Student: The target is an HMA domain-containing protein: MRAPPPRLRIREENDTMTESTNRETRLRVTGMTCMSCVRHVDHALRDLDGVAAVQVRLREGEALVEHDPARATVDEMIAALRDAGYDAAAA

The starting antibody Fv, numbered sequentially along each chain, is: VH: EVQLVQSGAEVKKPGASVKVSCKASGYTFTDYDMHWVRQAPGQGLEWIGGIDPEFDLIVYRRKFQGRVTMTADTSTSTVYMELSSLRSEDTAVYYCARADSDSALAVWGQGTLVTVSS VL: DVQVTQSPSSLSASVGDRVTITCRSSQSLLIGNGKNLLSWYLHKPGKAPQLLIYEASNRASGVPDRFSGSGSGTDFTLTISSLQPEDFATYYCMQGFYDPYTFGQGTKVEIK

This is the structural model for those sequences.
Amino acid sequence: MRAPPPRLRIREENDTMTESTNRETRLRVTGMTCMSCVRHVDHALRDLDGVAAVQVRLREGEALVEHDPARATVDEMIAALRDAGYDAAAA
Amino acid sequence: EVQLVQSGAEVKKPGASVKVSCKASGYTFTDYDMHWVRQAPGQGLEWIGGIDPEFDLIVYRRKFQGRVTMTADTSTSTVYMELSSLRSEDTAVYYCARADSDSALAVWGQGTLVTVSS
Amino acid sequence: DVQVTQSPSSLSASVGDRVTITCRSSQSLLIGNGKNLLSWYLHKPGKAPQLLIYEASNRASGVPDRFSGSGSGTDFTLTISSLQPEDFATYYCMQGFYDPYTFGQGTKVEIK
Repeated sequence: MRAPPPRLRIREENDTMTESTNRETRLRVTGMTCMSCVRHVDHALRDLDGVAAVQVRLREGEALVEHDPARATVDEMIAALRDAGYDAAAA
Repeated sequence: EVQLVQSGAEVKKPGASVKVSCKASGYTFTDYDMHWVRQAPGQGLEWIGGIDPEFDLIVYRRKFQGRVTMTADTSTSTVYMELSSLRSEDTAVYYCARADSDSALAVWGQGTLVTVSS
Repeated sequence: DVQVTQSPSSLSASVGDRVTITCRSSQSLLIGNGKNLLSWYLHKPGKAPQLLIYEASNRASGVPDRFSGSGSGTDFTLTISSLQPEDFATYYCMQGFYDPYTFGQGTKVEIK
């Protein structure tokens, strides 16, 4: 059995390890000053491949993101928010 | 055609409550925020609060906090605003308005006159 | 609360005049992607307000091109290039970037 295509399973015997590694990241988001910002921030993050869930906390100035860091990195999430008009940093 | 149709005029005594309805049609109800704005006689426009039916988010202007309740019924595409402990200064025309994605109030209901008098 | 102050509070004008109304915000309304969350409305007695301009400079659907908006940050202008009989009304700016959303006090445009 030759090398499989370069992606699906880097080693079949190790398929069980990394794909279930979603984590919850808290982002401090500045510029969320009104209720429409909740919709904008939520949609900007959910549009990233690898983001499973988003909870925007308008009063706290935070977004809680469940994501696979191998598919949607914290830096990519921050960039998506900046493109939508919001500065962000990992909390 | 996008429309917001409000319930009819109300006359109330001080201390009573009023509940105004705003029925939306012609668009996907959960895609947009709904806001309430009033204008008392001889006054400018005053924002009361808003409701986002997608995220179940409600924000009230602080001066109305504790007296105003906004609800949404997605099965009928209707938003309600209830104002309690009415005072004469609450006499106004109350508007619902749909906010587009940029917070601009693009579509307005016809207005509901609420008169509070003894 | 963010204050939004209009000038003038009222003006008298004739059909065909160029009218300019200003709106000043106590905080910048420019968001990080270059949009300004400032809108302009026309309001006539007995009618619902009508959106004229969104994002400071974009005409709303169905609004005649004699209406234009300009400005950025804290200073904004509504211009009516040639006033028509149906334009005699009260005009409001509104900021939609900070809760609570706030309107200017209004500018009444009256027939001279």

Tutor: All the structures and binding effects we discuss are computed predictions, not laboratory measurements.

Student: Light-chain I31, in CDR-L1, has no stable contact with the target. Give me a call on I31→R: keep, cut, or indifferent?

Tutor: Keep; predicted binding improves greatly. Arginine lies against target G85 and Y86 and hydrogen-bonds to Y86, though heavy-chain S101 loses its backbone bond to target H40. Its length and polar tip probably reach a surface isoleucine cannot. This becomes the working design.

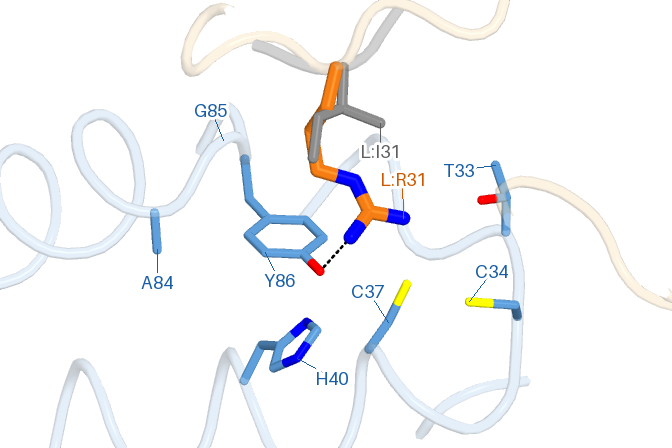
Light-chain I31→R near target G85 and Y86, with the old side chain gray, the new one orange and target residues blue. Throughout, dashed lines are the polar contacts of just the one model drawn; the discussion ignores those that don't recur across predictions.

Student: Light-chain D99, in CDR-L3, bonds to the backbone of target T33 and M35 and touches C34. Is light-chain R31→F + D99→Y, which also replaces that arginine, harmful or helpful?

Tutor: Very harmful, by prediction. No reliable binding arrangement emerges. Losing two polar side chains may be responsible, but their effects can't be separated here.

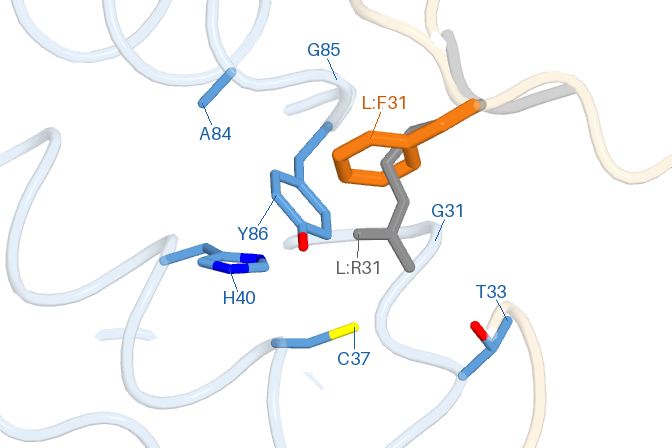
Light-chain R31→F, overlaid on the earlier pose near target G85 and Y86.

Student: In CDR-H2, heavy-chain D52 and E54 form salt bridges with target R39, and E54 also bonds to H43. Is binding impaired by D52→Y + E54→G?

Tutor: Yes, it's predicted to be impaired. Tyrosine rests against R39, glycine makes no lasting contact, and heavy-chain T30 and light-chain D99 lose contacts too. Removing two negative charges around R39 is the likely cost.

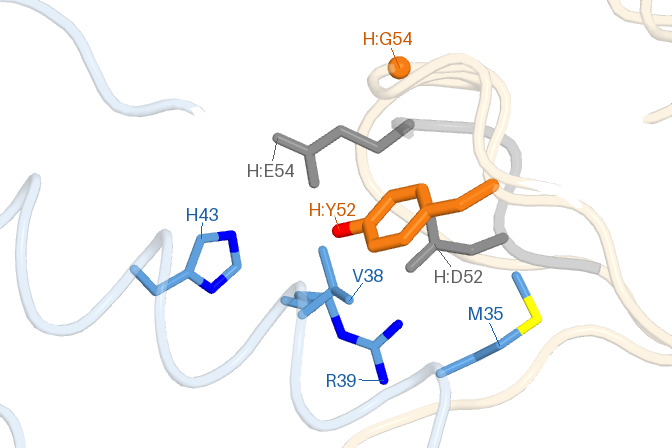
Heavy-chain D52→Y + E54→G near target R39 and H43.

Student: Heavy-chain V59, in CDR-H2, touches target M35. What's the effect of V59→M on binding?

Tutor: Neutral, as modelled. Methionine also touches M35, so its extra length apparently adds little. Valine stays.

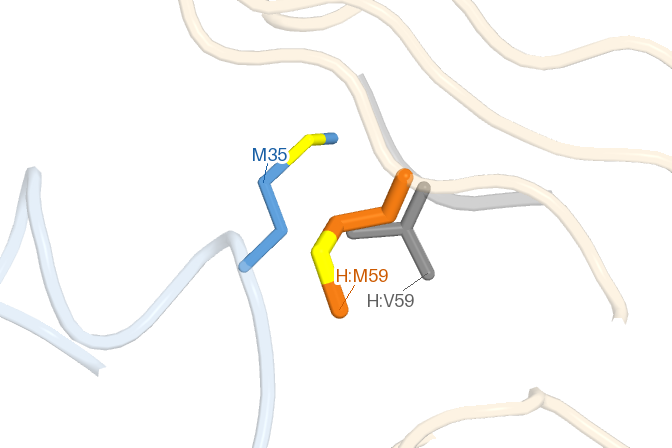
Heavy-chain V59→M beside target M35.

Student: Heavy-chain G50, in the same loop, just grazes target M35. Rate G50→L as positive, negative, or null for affinity.

Tutor: Strongly negative, the prediction says, with no dependable placement on the target. Leucine may crowd the space M35 needs or distort the loop.

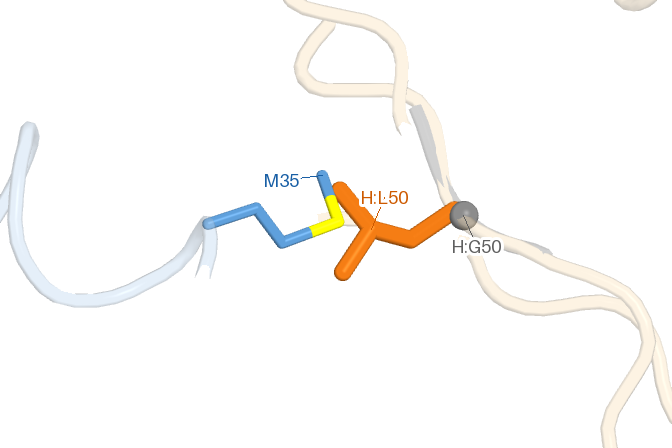
Heavy-chain G50→L, overlaid on the earlier pose beside target M35.

Student: Heavy-chain D52 pairs with target R39, while light-chain G32, in CDR-L1, brushes target G85. If we introduced heavy-chain D52→G + light-chain G32→Y, should we expect improvement?

Tutor: No, expect a decline. Tyrosine covers target R82, G85, Y86 and D87 and forms a backbone bond with G85. But the new glycine only skims target M35, and R39 loses both that salt bridge and its bond to heavy-chain T30. Those losses may outweigh the added packing.

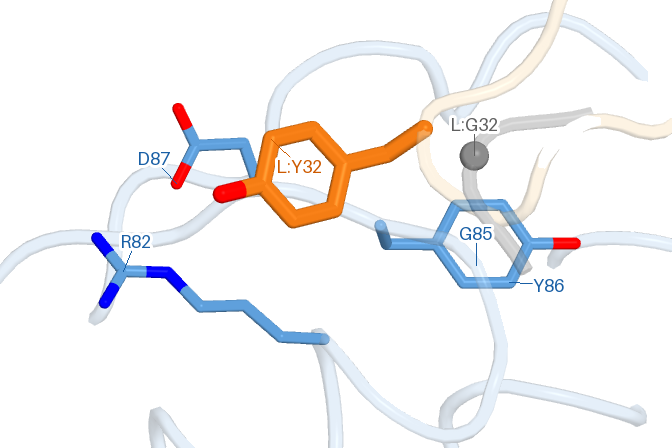
Light-chain G32→Y near target R82, G85, Y86 and D87.

Student: Back to light-chain R31, which contacts target G85 and Y86. Your call on R31→Y alone: keep, cut, or indifferent?

Tutor: Cut; predicted binding worsens sharply, and the complex has no trustworthy arrangement. A rigid, neutral ring seems a poor substitute for a flexible, charged side chain, even though it can hydrogen-bond.

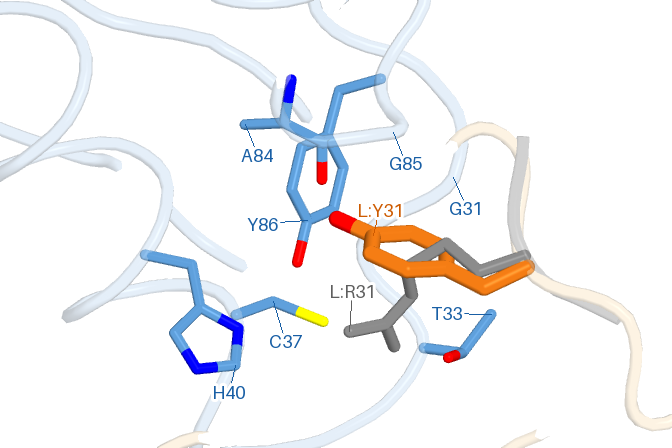
Light-chain R31→Y, overlaid on the earlier pose near target G85 and Y86.

Student: Light-chain Y101, in CDR-L3, touches target C34, and heavy-chain G50 sits at the edge of M35. Is heavy-chain G50→L + light-chain Y101→L harmful or helpful?

Tutor: Harmful, by a large predicted margin. The binding geometry is again uncertain. G50→L did that alone, so we learn little about Y101.

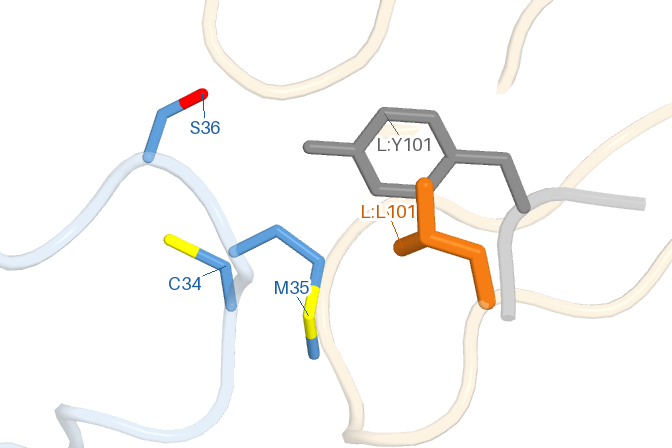
Light-chain Y101→L near target C34, M35 and S36.

Student: Light-chain N33, in CDR-L1, bonds to the backbone of target A84 and touches A84 and G85. Light-chain F97, in CDR-L3, meets target T33 through packing and a backbone bond. Is binding impaired by N33→H + F97→Y?

Tutor: Yes, modelled binding weakens. Tyrosine preserves the T33 contacts, while histidine bonds to the backbone of target D83 instead. Light-chain R31 loses its contact with G85, and D99 its contacts with T33 and C34. The larger histidine may shift these loops, though neither edit is isolated.

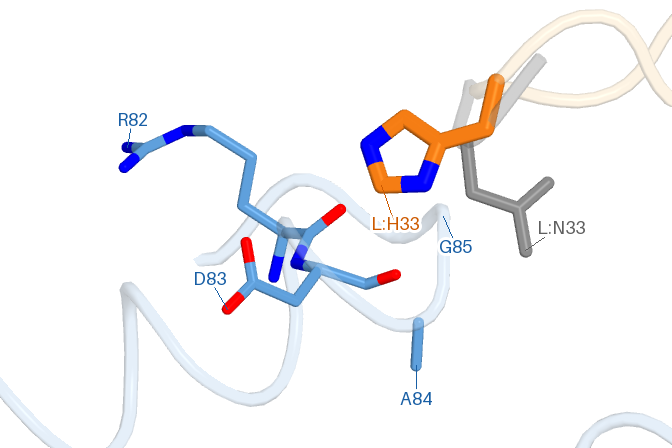
Light-chain N33→H near target D83, A84 and G85.

Student: Heavy-chain D31, in CDR-H1, bonds through its backbone to target R39. What does D31→Y do to binding?

Tutor: Neutral is the prediction. The bond survives, presumably because it needs no particular side chain. The working design keeps aspartate.

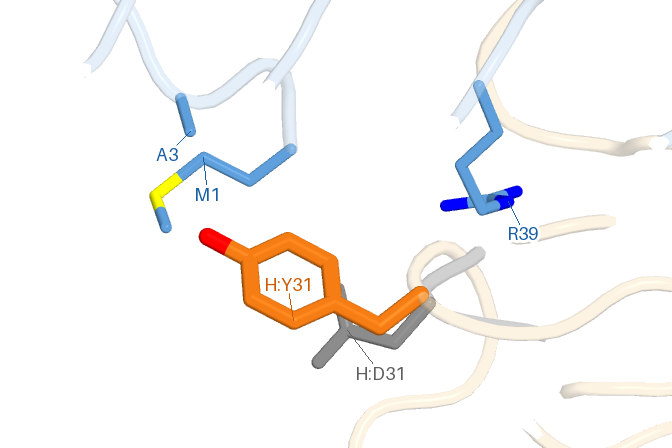
Heavy-chain D31→Y near target M1, A3 and R39.

Student: Heavy-chain L57, in CDR-H2, lies against target M35 and V38, while G50 only grazes M35. How would you rate heavy-chain G50→V + L57→Q for affinity?

Tutor: Strongly negative, most likely, with no convincing complex predicted. Valine may crowd position 50, as suspected for leucine, and glutamine puts a polar group on a hydrophobic patch. Either could be responsible.

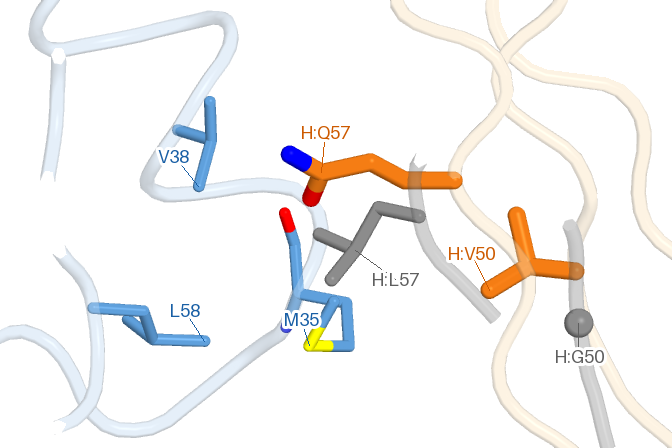
Heavy-chain G50→V + L57→Q near target M35 and V38.

Student: Heavy-chain P53, in CDR-H2, scarcely reaches target R39, and light-chain R31 contacts G85 and Y86. Should we expect improvement from heavy-chain P53→L + light-chain R31→L?

Tutor: No, expect weaker binding. Heavy-chain L53 makes no stable contact, and T30 loses its bond to R39. Light-chain L31 still touches G85 but not Y86. Both the missing polar tip and the loss of proline's rigidity could contribute.

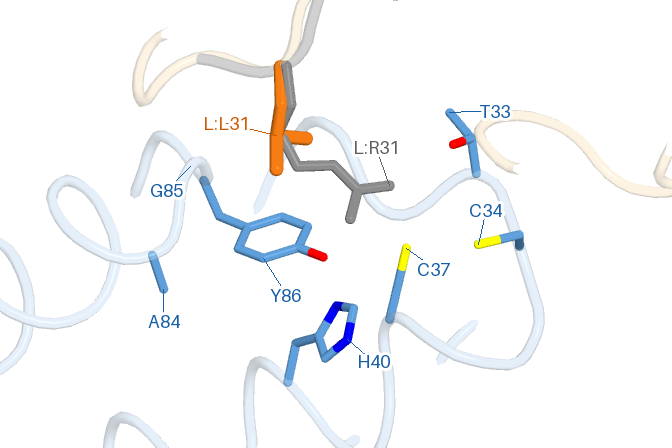
Light-chain R31→L near target G85 and Y86.

Student: Light-chain F97 and Y101 rest on target T33 and C34, respectively. Keep, cut, or indifferent for F97→S + Y101→V?

Tutor: Indifferent; predicted binding is about flat, so the working design stands. Serine retains the backbone bond to T33, while valine has no lasting contact. Light-chain R31 loses its packing, and heavy-chain D52 gains some against target M35. Neither ring appears essential.

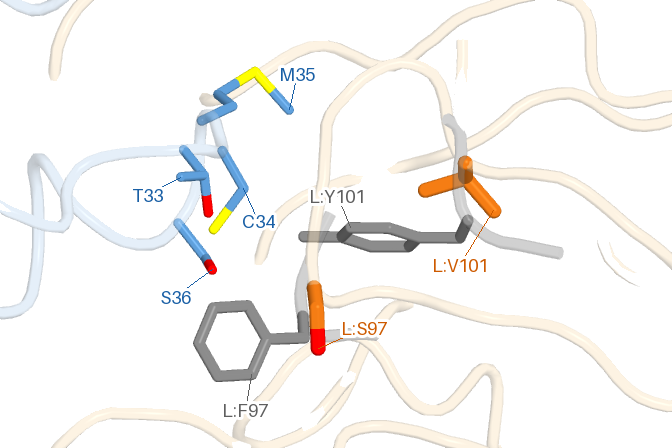
Light-chain F97→S + Y101→V near target T33 and C34.

Student: Heavy-chain S103, in CDR-H3, lightly touches target C34 and S36, as light-chain G32 does G85. Is heavy-chain S103→D + light-chain G32→V harmful or helpful?

Tutor: Helpful, with a large predicted gain, and both edits enter the working design. Aspartate hydrogen-bonds to target S36 and H40, and valine nestles against R82, G85, Y86 and D87. Light-chain N33 adds a bond to the backbone of target D83. Two marginal contacts become substantial ones, which probably explains the gain, though neither edit can claim it alone.

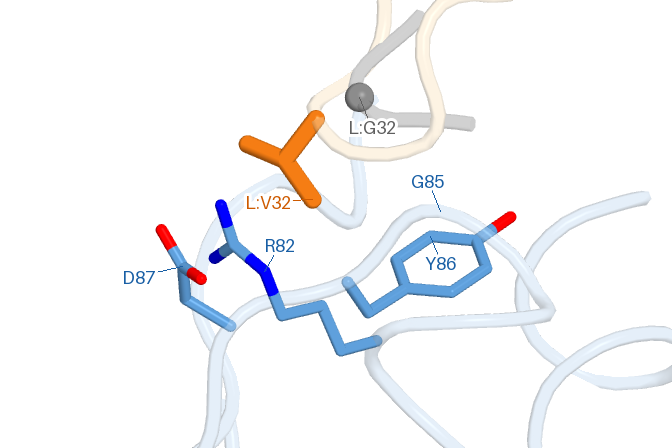
Light-chain G32→V near target R82, G85, Y86 and D87.

Student: Light-chain N33 now bonds to the backbone of both target D83 and A84. Is binding impaired by N33→I?

Tutor: Yes, severely, in the prediction. Isoleucine merely touches A84, and heavy-chain D103 loses its bond to target H40. Asparagine's small amide seems matched to this stretch of backbone, to which a hydrocarbon side chain cannot hydrogen-bond.

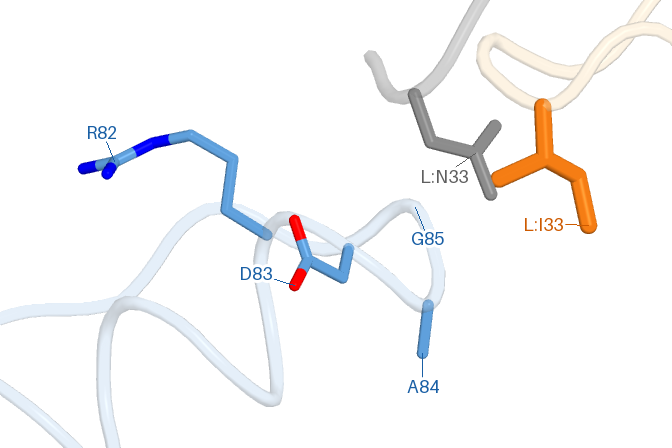
Light-chain N33→I near target D83 and A84.

Student: Heavy-chain F29, in CDR-H1, has no stable target contact. Heavy-chain E54 engages target R39 and H43 but sits near the similarly charged D42. What's the effect of F29→L + E54→K?

Tutor: Neutral, as computed, so neither is carried forward. Leucine stays out of contact, and lysine only brushes R39 and D42. Relieving the repulsion from D42 may offset the lost bonds. This hints that D52 was the costlier loss when both acids were replaced earlier.

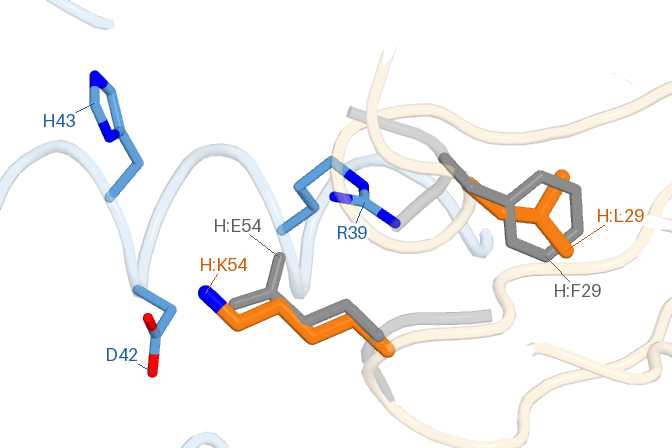
Heavy-chain F29→L + E54→K with target R39, D42 and H43.

Student: Which design comes out best overall?

Tutor: The one with light-chain I31→R + G32→V and heavy-chain S103→D. Its interface is confidently modelled, and it is predicted to bind far better than the start: VH: EVQLVQSGAEVKKPGASVKVSCKASGYTFTDYDMHWVRQAPGQGLEWIGGIDPEFDLIVYRRKFQGRVTMTADTSTSTVYMELSSLRSEDTAVYYCARADSDDALAVWGQGTLVTVSS VL: DVQVTQSPSSLSASVGDRVTITCRSSQSLLRVNGKNLLSWYLHKPGKAPQLLIYEASNRASGVPDRFSGSGSGTDFTLTISSLQPEDFATYYCMQGFYDPYTFGQGTKVEIK

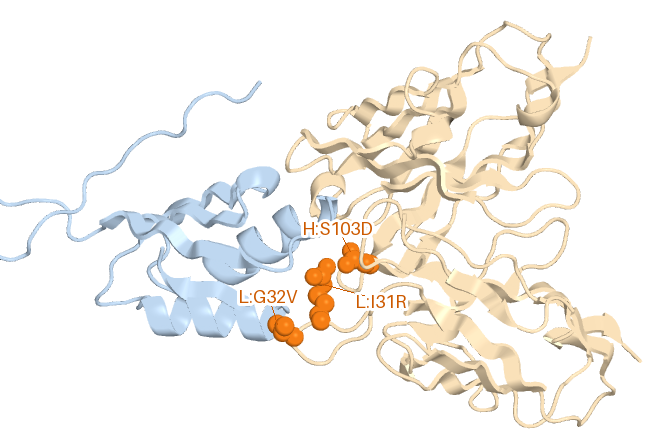
The final complex, with the target pale blue, the binder pale orange and side chains that differ from the start as orange spheres.

Student: So what does this target want from a binder?

Tutor: Along target R82 to D87, the predictions favor three neighboring light-chain residues: a long, charged arginine at 31, a compact hydrophobic valine at 32, and asparagine at 33 to bond with the backbone. In the final complex, that arginine also bonds to target G31 and T33. Aspartate at heavy-chain 103 suits target S36 and H40, though its benefit is seen only together with the valine.

They also favor acids around target R39, where heavy-chain D33 and D52 form salt bridges, and hydrophobic cover for target M35 and V38 from heavy-chain F55, L57 and V59. Light-chain D99 holds the target's backbone at T33 and M35. Heavy-chain 31 and 54 and light-chain 97 and 101 look more tolerant.

They argue against enlarging heavy-chain G50, putting an aromatic ring at light-chain 31, making light-chain 33 hydrophobic and, less directly, removing the charge of heavy-chain D52.